A nanobody against Mini-ribonuclease 3

A helical leucine of Mini-ribonuclease 3, from Acholeplasma laidlawii, lay beneath the CDR2 loop of the starting nanobody in this series. Every statement about binding here came from a prediction, and the structures too were computed rather than measured.

Target sequence: MNGLALAYLGDAYYELEIRKYLITQGIRNVGKLHTEKVRLASNEAQASIMNYFLSLEILSEEEIDAYKKGRNKSHNSRKQMDMVTYQQATGFESLIGYLSIIDEQRAKDLINLGITFIKQGGYNG

Starting nanobody: QLQLVESGGGLVQAGGSMRLSCAASRNVEDILTGWHRQAPGKQRELVAKIVEGVTRYADSVKGRFTISRDNTKNTVYLQMNSLKVEDTAVYYCAAYNPLLGDEYWGQGTQVTVSS

Predicted starting complex, target first:
Amino acid sequence: MNGLALAYLGDAYYELEIRKYLITQGIRNVGKLHTEKVRLASNEAQASIMNYFLSLEILSEEEIDAYKKGRNKSHNSRKQMDMVTYQQATGFESLIGYLSIIDEQRAKDLINLGITFIKQGGYNG
Amino acid sequence: QLQLVESGGGLVQAGGSMRLSCAASRNVEDILTGWHRQAPGKQRELVAKIVEGVTRYADSVKGRFTISRDNTKNTVYLQMNSLKVEDTAVYYCAAYNPLLGDEYWGQGTQVTVSS
Repeated sequence: MNGLALAYLGDAYYELEIRKYLITQGIRNVGKLHTEKVRLASNEAQASIMNYFLSLEILSEEEIDAYKKGRNKSHNSRKQMDMVTYQQATGFESLIGYLSIIDEQRAKDLINLGITFIKQGGYNG
Repeated sequence: QLQLVESGGGLVQAGGSMRLSCAASRNVEDILTGWHRQAPGKQRELVAKIVEGVTRYADSVKGRFTISRDNTKNTVYLQMNSLKVEDTAVYYCAAYNPLLGDEYWGQGTQVTVSS
């Protein structure tokens, strides 16, 4: 399965898991739900989480390959910083999309690790 | 300022099981923690590591070893099953904070697997 198809799936899977997380935290106001969702699920947040996973060297070779499939499908950009963020976010979504099919518990565990990273000040989006 | 103390090593027959413990001086739930080993004449190598329930294993131990953590005791465990003579090494507990660059090591515990 190509990286863009995996990222397509991972985008939806991740957003669903983030929305579930926010509801379980007791947030009921839809405006606040949206604001918090953006904080955890923006391209910048996803890129920061992906960089954190890479720094931990916690991913298998198979998982790195899935990330690369999404990252490597990104376009050249005249705005280098925006493109790097998009590349990392797309790679993150590809990783999550892949795992959502073959090892859903691993996908959920990595998502939780990412949420914890952001909440502890690793990204202040 | 993070202290790690290993225990549980010793002599075990091939095919047997053993559990190593690594007691940390404070909560390490959010810190990458794990086990490395060094056999005589060889370089130290990763065995397993864990952060927030996410794990990674060396290929040589997958399916035989399990890393886990008890946050109420600030302790990381390595359950080693189906032990082989090749698993004989000094096992070290380590913790890493990649955001700060800090690295902490225990003193090591000997594991000897006899045939």

Numbering is sequential along each chain, not by an antibody scheme. That leucine, target Leu113, met binder Val51, Glu52 and Val54. Binder Lys49 and Arg56 hydrogen-bonded to the backbone around a target loop, while CDR1 and CDR3 reached target Leu56, Phe117 and Gln120. Each mutant was built on the running best and compared with it, and its swaps were carried forward only if it ranked higher.

The mutant p.Glu52Gln + p.Val54Phe + p.Pro98Leu ranked lower than the start. Binder Gln52 hydrogen-bonded to target Thr116, Phe54 added target Arg106 to the valine's partners, and Leu98 reached target Ser55. However, binder Val51 left target Leu113, and Lys49 traded its backbone bond to target Glu57 for a salt bridge. The larger side chains may have unsettled their neighbors.

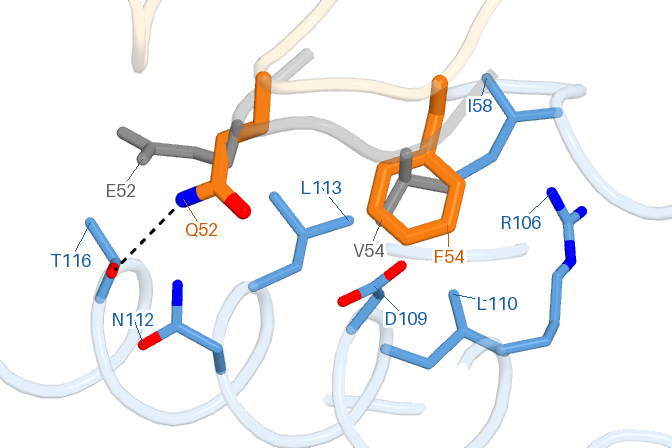
Swaps p.Val54Phe + p.Glu52Gln near target Arg106, Leu113 and Thr116, with old side chains gray, new ones orange and target residues blue. Only one of the repeated predictions is pictured each time, with dashes for its possible hydrogen bonds; the description keeps to bonds found in a majority of the models.

With p.Glu52Gln + p.Val54Met + p.Pro98Phe, predicted affinity fell. Binder Phe98 spread from target Leu56 onto target Tyr52 and Ser55, and Met54 reached target Arg106. Yet the backbone hydrogen bonds linking binder Thr55 to target Arg106 and binder Arg56 to target Glu57 disappeared, perhaps outweighing the wider packing.

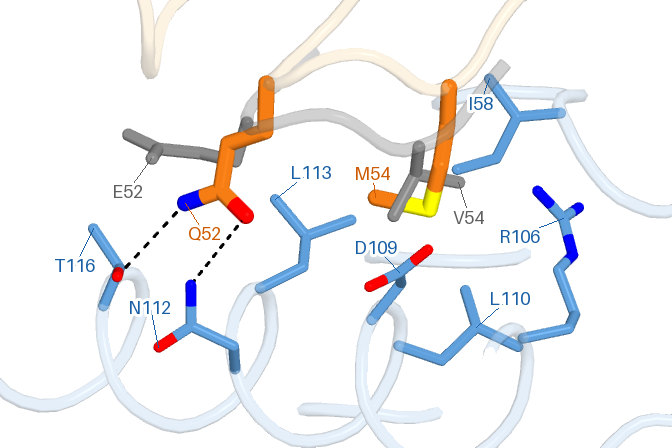
Swaps p.Val54Met + p.Glu52Gln near target Arg106, Asn112 and Leu113.

The pair p.Asp30Asn + p.Lys49Tyr was strongly disfavored by the calculation. No reliable pose emerged. Binder Lys49 had donated hydrogen bonds to the backbone of target Leu56 and Glu57, an arrangement a rigid tyrosine probably could not reproduce.

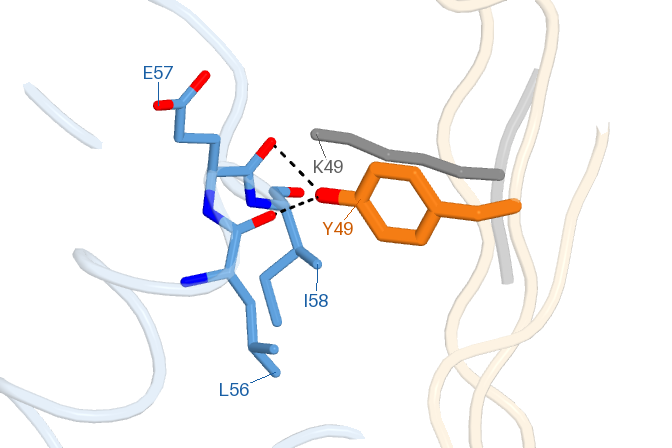
Swap p.Lys49Tyr near target Leu56, Glu57 and Ile58.

For p.Asp30Trp + p.Thr55Glu, the predicted effect was large and negative. Binder Trp30 lay against target Thr116 as well as Gln120, and Glu55 kept the backbone bond to target Arg106. These contacts did not explain the drop.

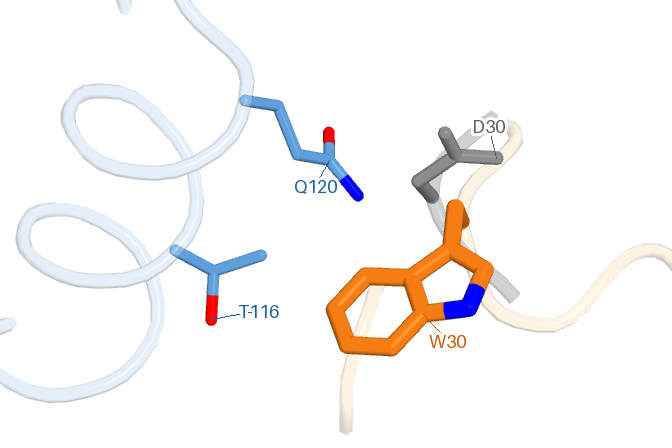
Swap p.Asp30Trp near target Thr116 and Gln120.

The mutant p.Val51Ile + p.Glu52Leu + p.Arg56Lys ranked higher and became the running best. Binder Ile51 stayed on target Leu113, and Leu52 took the glutamate's place against target Leu113 and Thr116. Binder Lys56 bonded to the backbone of target Leu59, though not Glu57. Replacing a charge with hydrocarbon beside a leucine plausibly helped, but no swap was tested alone.

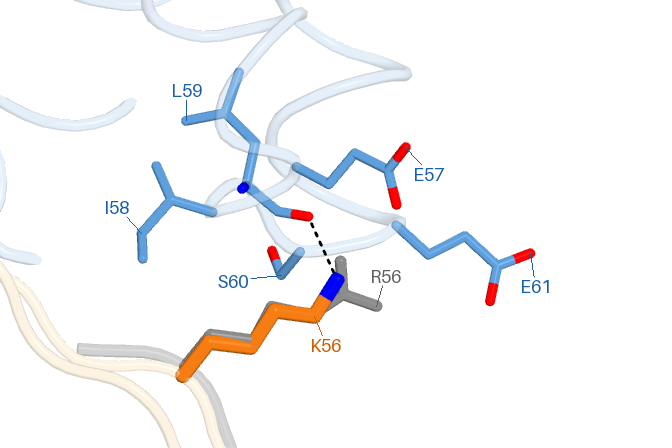
Swap p.Arg56Lys near target Glu57, Ile58 and Leu59.

With p.Lys49Ser + p.Lys56Tyr, predicted affinity fell. Binder Ser49 only grazed target Ile58, while Tyr56 rested against it. The lysines' hydrogen bonds to the target backbone were gone, suggesting that this loop's carbonyl oxygens needed at least one long, flexible donor.

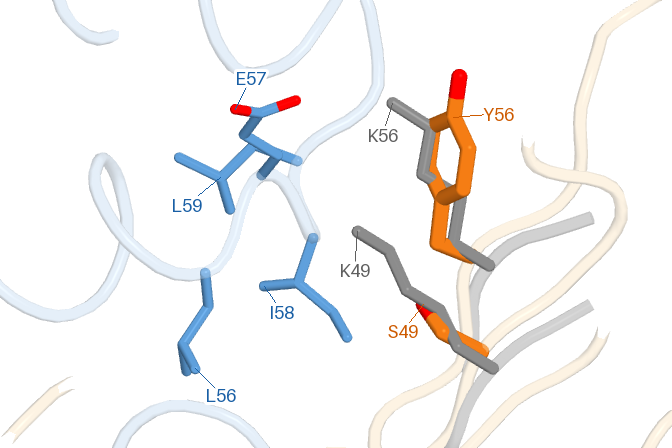
Swaps p.Lys56Tyr + p.Lys49Ser near target Leu56, Glu57, Ile58 and Leu59.

The combination p.Val54Phe + p.Pro98Lys ranked far lower. Binder Pro98 had by now been touching target Tyr52 and Leu56, and lysine kept only the tyrosine. Binder Phe54 again reached target Arg106, and Lys49 again lost target Ile58 and its backbone bond to Glu57, hinting that bulk at position 54 displaced CDR2.

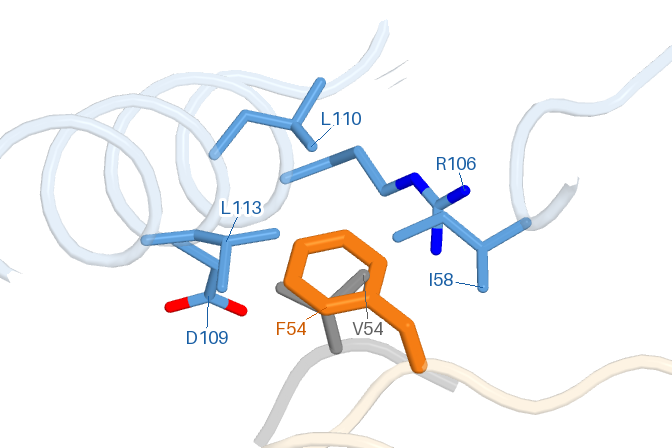
Swap p.Val54Phe near target Ile58, Arg106, Leu110 and Leu113.

With p.Asp30Tyr + p.Pro98Val, predicted affinity fell steeply. The nanobody adopted a different pose. Where binder Asp30 had hydrogen-bonded to target Gln120, Tyr30 bonded to target Asp109 and lay over Leu113. Binder Val98 held no lasting contact. Losing the proline's rigidity may have loosened CDR3, though either swap could have caused the shift.

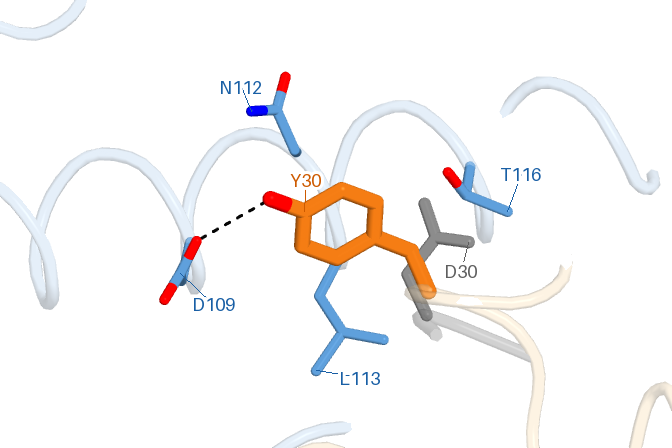
Swap p.Asp30Tyr near target Asp109, Leu113 and Thr116, with the old binder overlaid on the new pose.

The mutant p.Leu32Tyr + p.Ile51Phe + p.Thr55Trp was heavily disfavored by the calculation. Its placement was too uncertain to interpret. Binder Leu32 and Ile51 had rested on target Leu56 and Leu113 respectively, where aromatic rings may not have fitted.

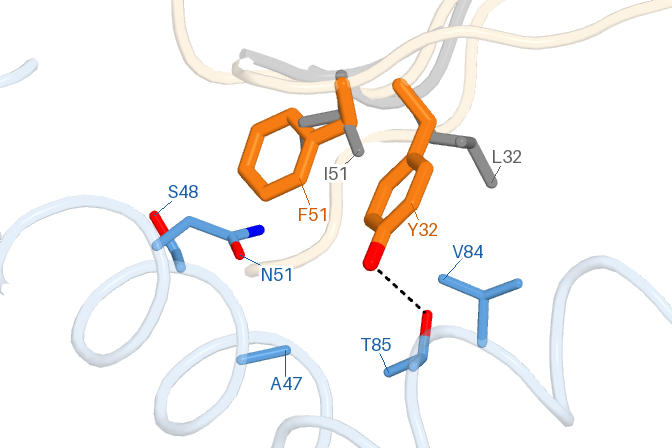
Swaps p.Ile51Phe + p.Leu32Tyr near target Ser48, Asn51 and Val84, with the old binder overlaid on the new pose.

For p.Leu32Met + p.Thr55Val + p.Lys56Trp, the predicted effect was roughly neutral. Binder Met32 reached target Ile58 as well as Leu56, and Val55 kept the backbone bond to target Arg106. Binder Trp56 stayed on target Ile58 but lacked the lysine's bond to Leu59. Gains and losses may have cancelled.

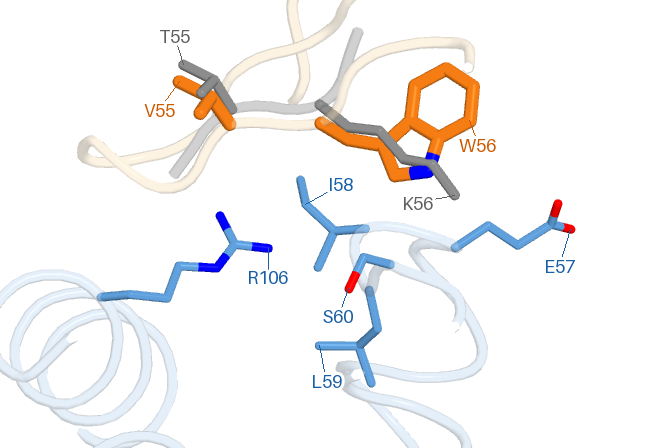
Swaps p.Lys56Trp + p.Thr55Val near target Ile58, Leu59 and Arg106.

The pair p.Thr55Ile + p.Leu99Met was favored by the calculation and became the running best. Binder Ile55 preserved the backbone bond to target Arg106, and Met99 replaced leucine against target Phe117. Binder Lys56 gained a bond to the backbone of target Glu57. That bond may have helped, as may flexible methionine's fit against an aromatic ring.

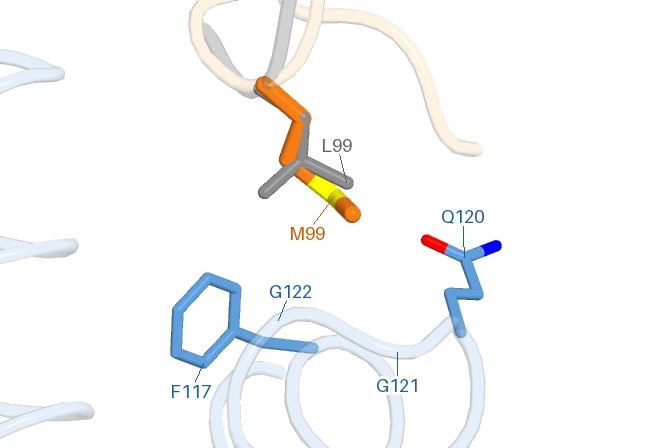
Swap p.Leu99Met near target Phe117 and Gln120.

The combination p.Lys49Ala + p.Ile51Trp + p.Val54Ile ranked far lower. No trustworthy pose was found. Alanine could not supply binder Lys49's hydrogen bonds, and tryptophan may have crowded target Leu113.

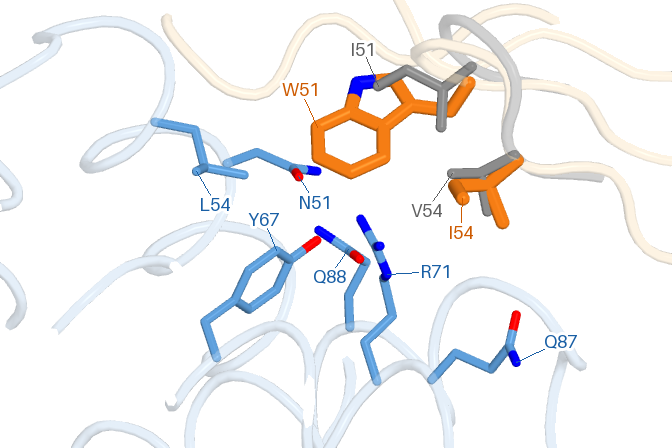
Swaps p.Ile51Trp + p.Val54Ile near target Leu54, Tyr67 and Arg71, with the old binder overlaid on the new pose.

With p.Asp30Tyr + p.Ile31Tyr + p.Gly53Arg, predicted affinity rose slightly, giving a new running best. Binder Tyr30 exchanged the aspartate's hydrogen bond for packing against target Thr116 and Gln120, while position 31 still had no stable partner. Binder Arg53 leaned on target Asp109, which glycine had only brushed. Their opposite charges may have contributed.

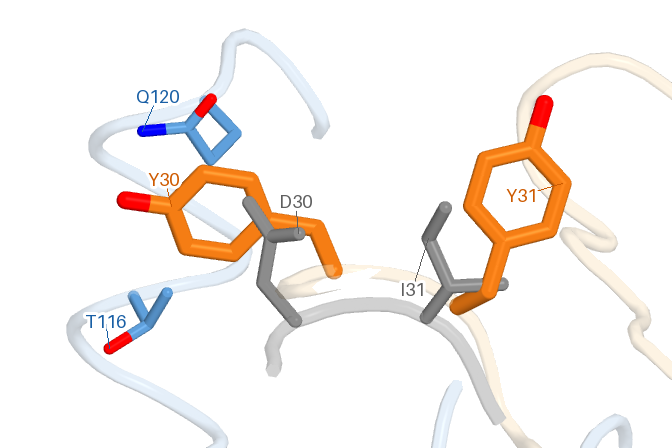
Swaps p.Asp30Tyr + p.Ile31Tyr near target Thr116 and Gln120.

The mutant p.Tyr30Asp + p.Met99Phe ranked about level. Binder Asp30 left target Thr116 and recovered its bond to Gln120. Binder Phe99 kept target Phe117 and added Gln120, while binder Lys56 lost its bond to target Glu57. Both swapped positions seemed to allow some choice.

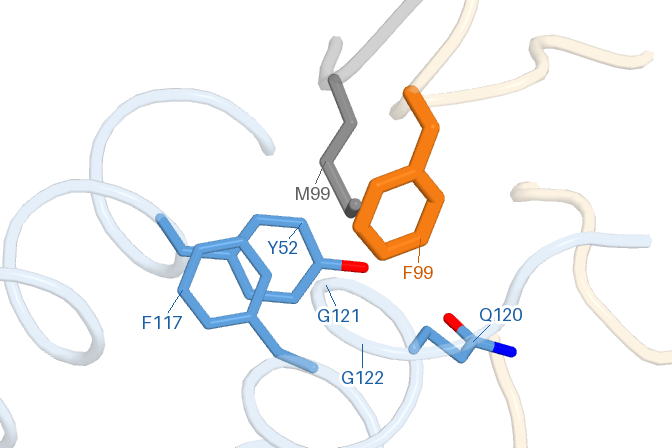
Swap p.Met99Phe near target Tyr52, Phe117 and Gln120.

For p.Arg53Lys + p.Tyr96Glu + p.Asp102Glu, the predicted effect was negligible. Binder Lys53 kept a positive charge against target Asp109. Binder Tyr96 had only skimmed target Ser55, and neither new glutamate engaged the target consistently, so probably little was at stake.

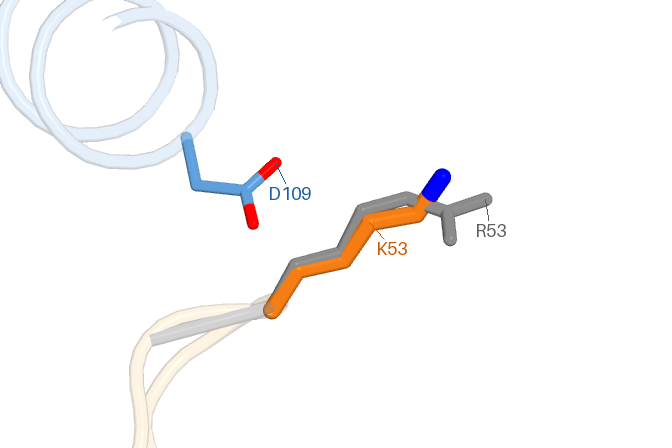
Swap p.Arg53Lys near target Asp109.

The combination p.Tyr30Asn + p.Ile51Tyr + p.Pro98Tyr ranked lower. Binder Asn30 traded packing for a hydrogen bond to target Gln120, Tyr51 stayed on target Leu113, and Tyr98 added target Phe117. Binder Lys56 lost its bond to target Glu57, but neutral mutants had lost it too, so the contacts offered no clear cause.

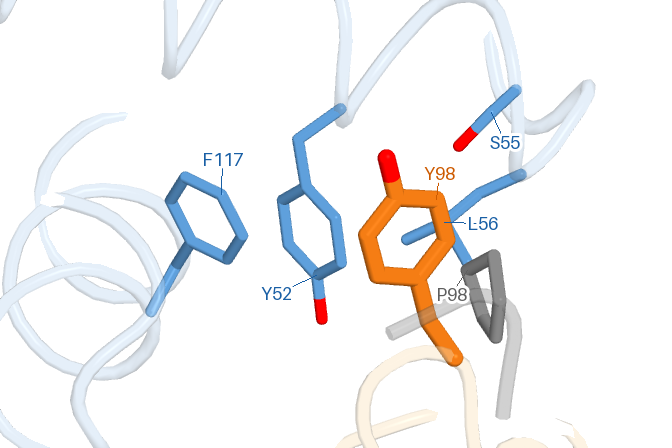
Swap p.Pro98Tyr near target Tyr52, Leu56 and Phe117.

With p.Val28Ile + p.Leu100Thr, predicted affinity hardly moved. Neither binder position had a steady partner before or after, which likely explained the tolerance. Binder Arg53 formed a salt bridge with target Asp109, without evident net benefit.

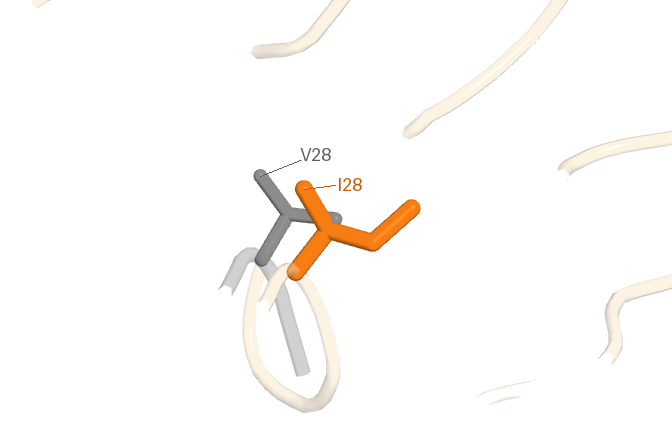
Swap p.Val28Ile, with no target residue near enough to draw.

The mutant p.Tyr30Gln + p.Ile51Gln + p.Arg53Lys was strongly disfavored by the calculation. It gave no dependable pose. Since lysine at binder position 53 and a polar residue at 30 had been tolerated earlier, suspicion fell on polar Gln51 replacing the isoleucine against target Leu113.

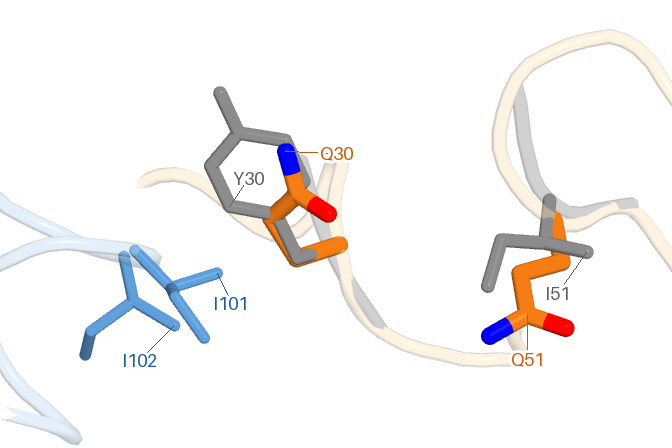
Swaps p.Tyr30Gln + p.Ile51Gln near target Ile101 and Ile102, with the old binder overlaid on the new pose.

The overall best carried p.Asp30Tyr + p.Ile31Tyr + p.Val51Ile + p.Glu52Leu + p.Gly53Arg + p.Thr55Ile + p.Arg56Lys + p.Leu99Met. It ranked far higher than the start, and its interface was predicted with confidence.

Final nanobody: QLQLVESGGGLVQAGGSMRLSCAASRNVEYYLTGWHRQAPGKQRELVAKIILRVIKYADSVKGRFTISRDNTKNTVYLQMNSLKVEDTAVYYCAAYNPMLGDEYWGQGTQVTVSS

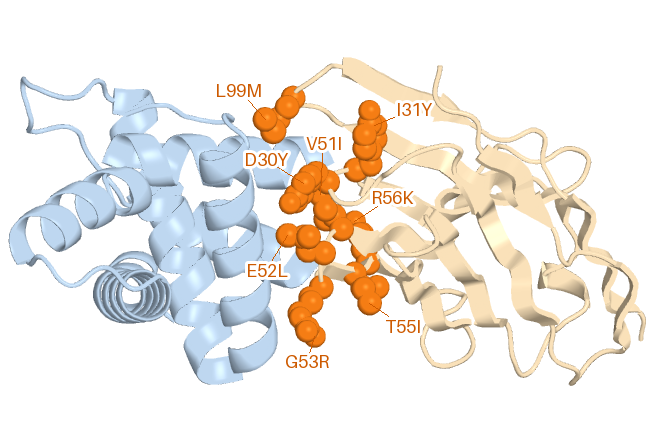
The whole final complex, with the target pale blue, the binder pale orange and side chains that differ from the start as orange spheres.

The predictions favored a CDR2 core of modest aliphatic side chains, binder Ile51, Leu52 and Val54, around target Leu113. Beside it, binder Lys49 and the more replaceable Lys56 donated hydrogen bonds to the target backbone around Ile58. Binder Ile55 held target Arg106 through its backbone, and either arginine or lysine at binder position 53 suited target Asp109. Binder Leu32 and Pro98 covered target Leu56, binder Met99 met target Phe117, and binder Tyr30 lay along target Thr116 and Gln120.

Because swaps always came in groups, the cautions remained inferences. The predictions favored keeping binder Lys49 and Pro98, avoiding aromatic or polar side chains at binder position 51, and placing nothing larger than valine at 54.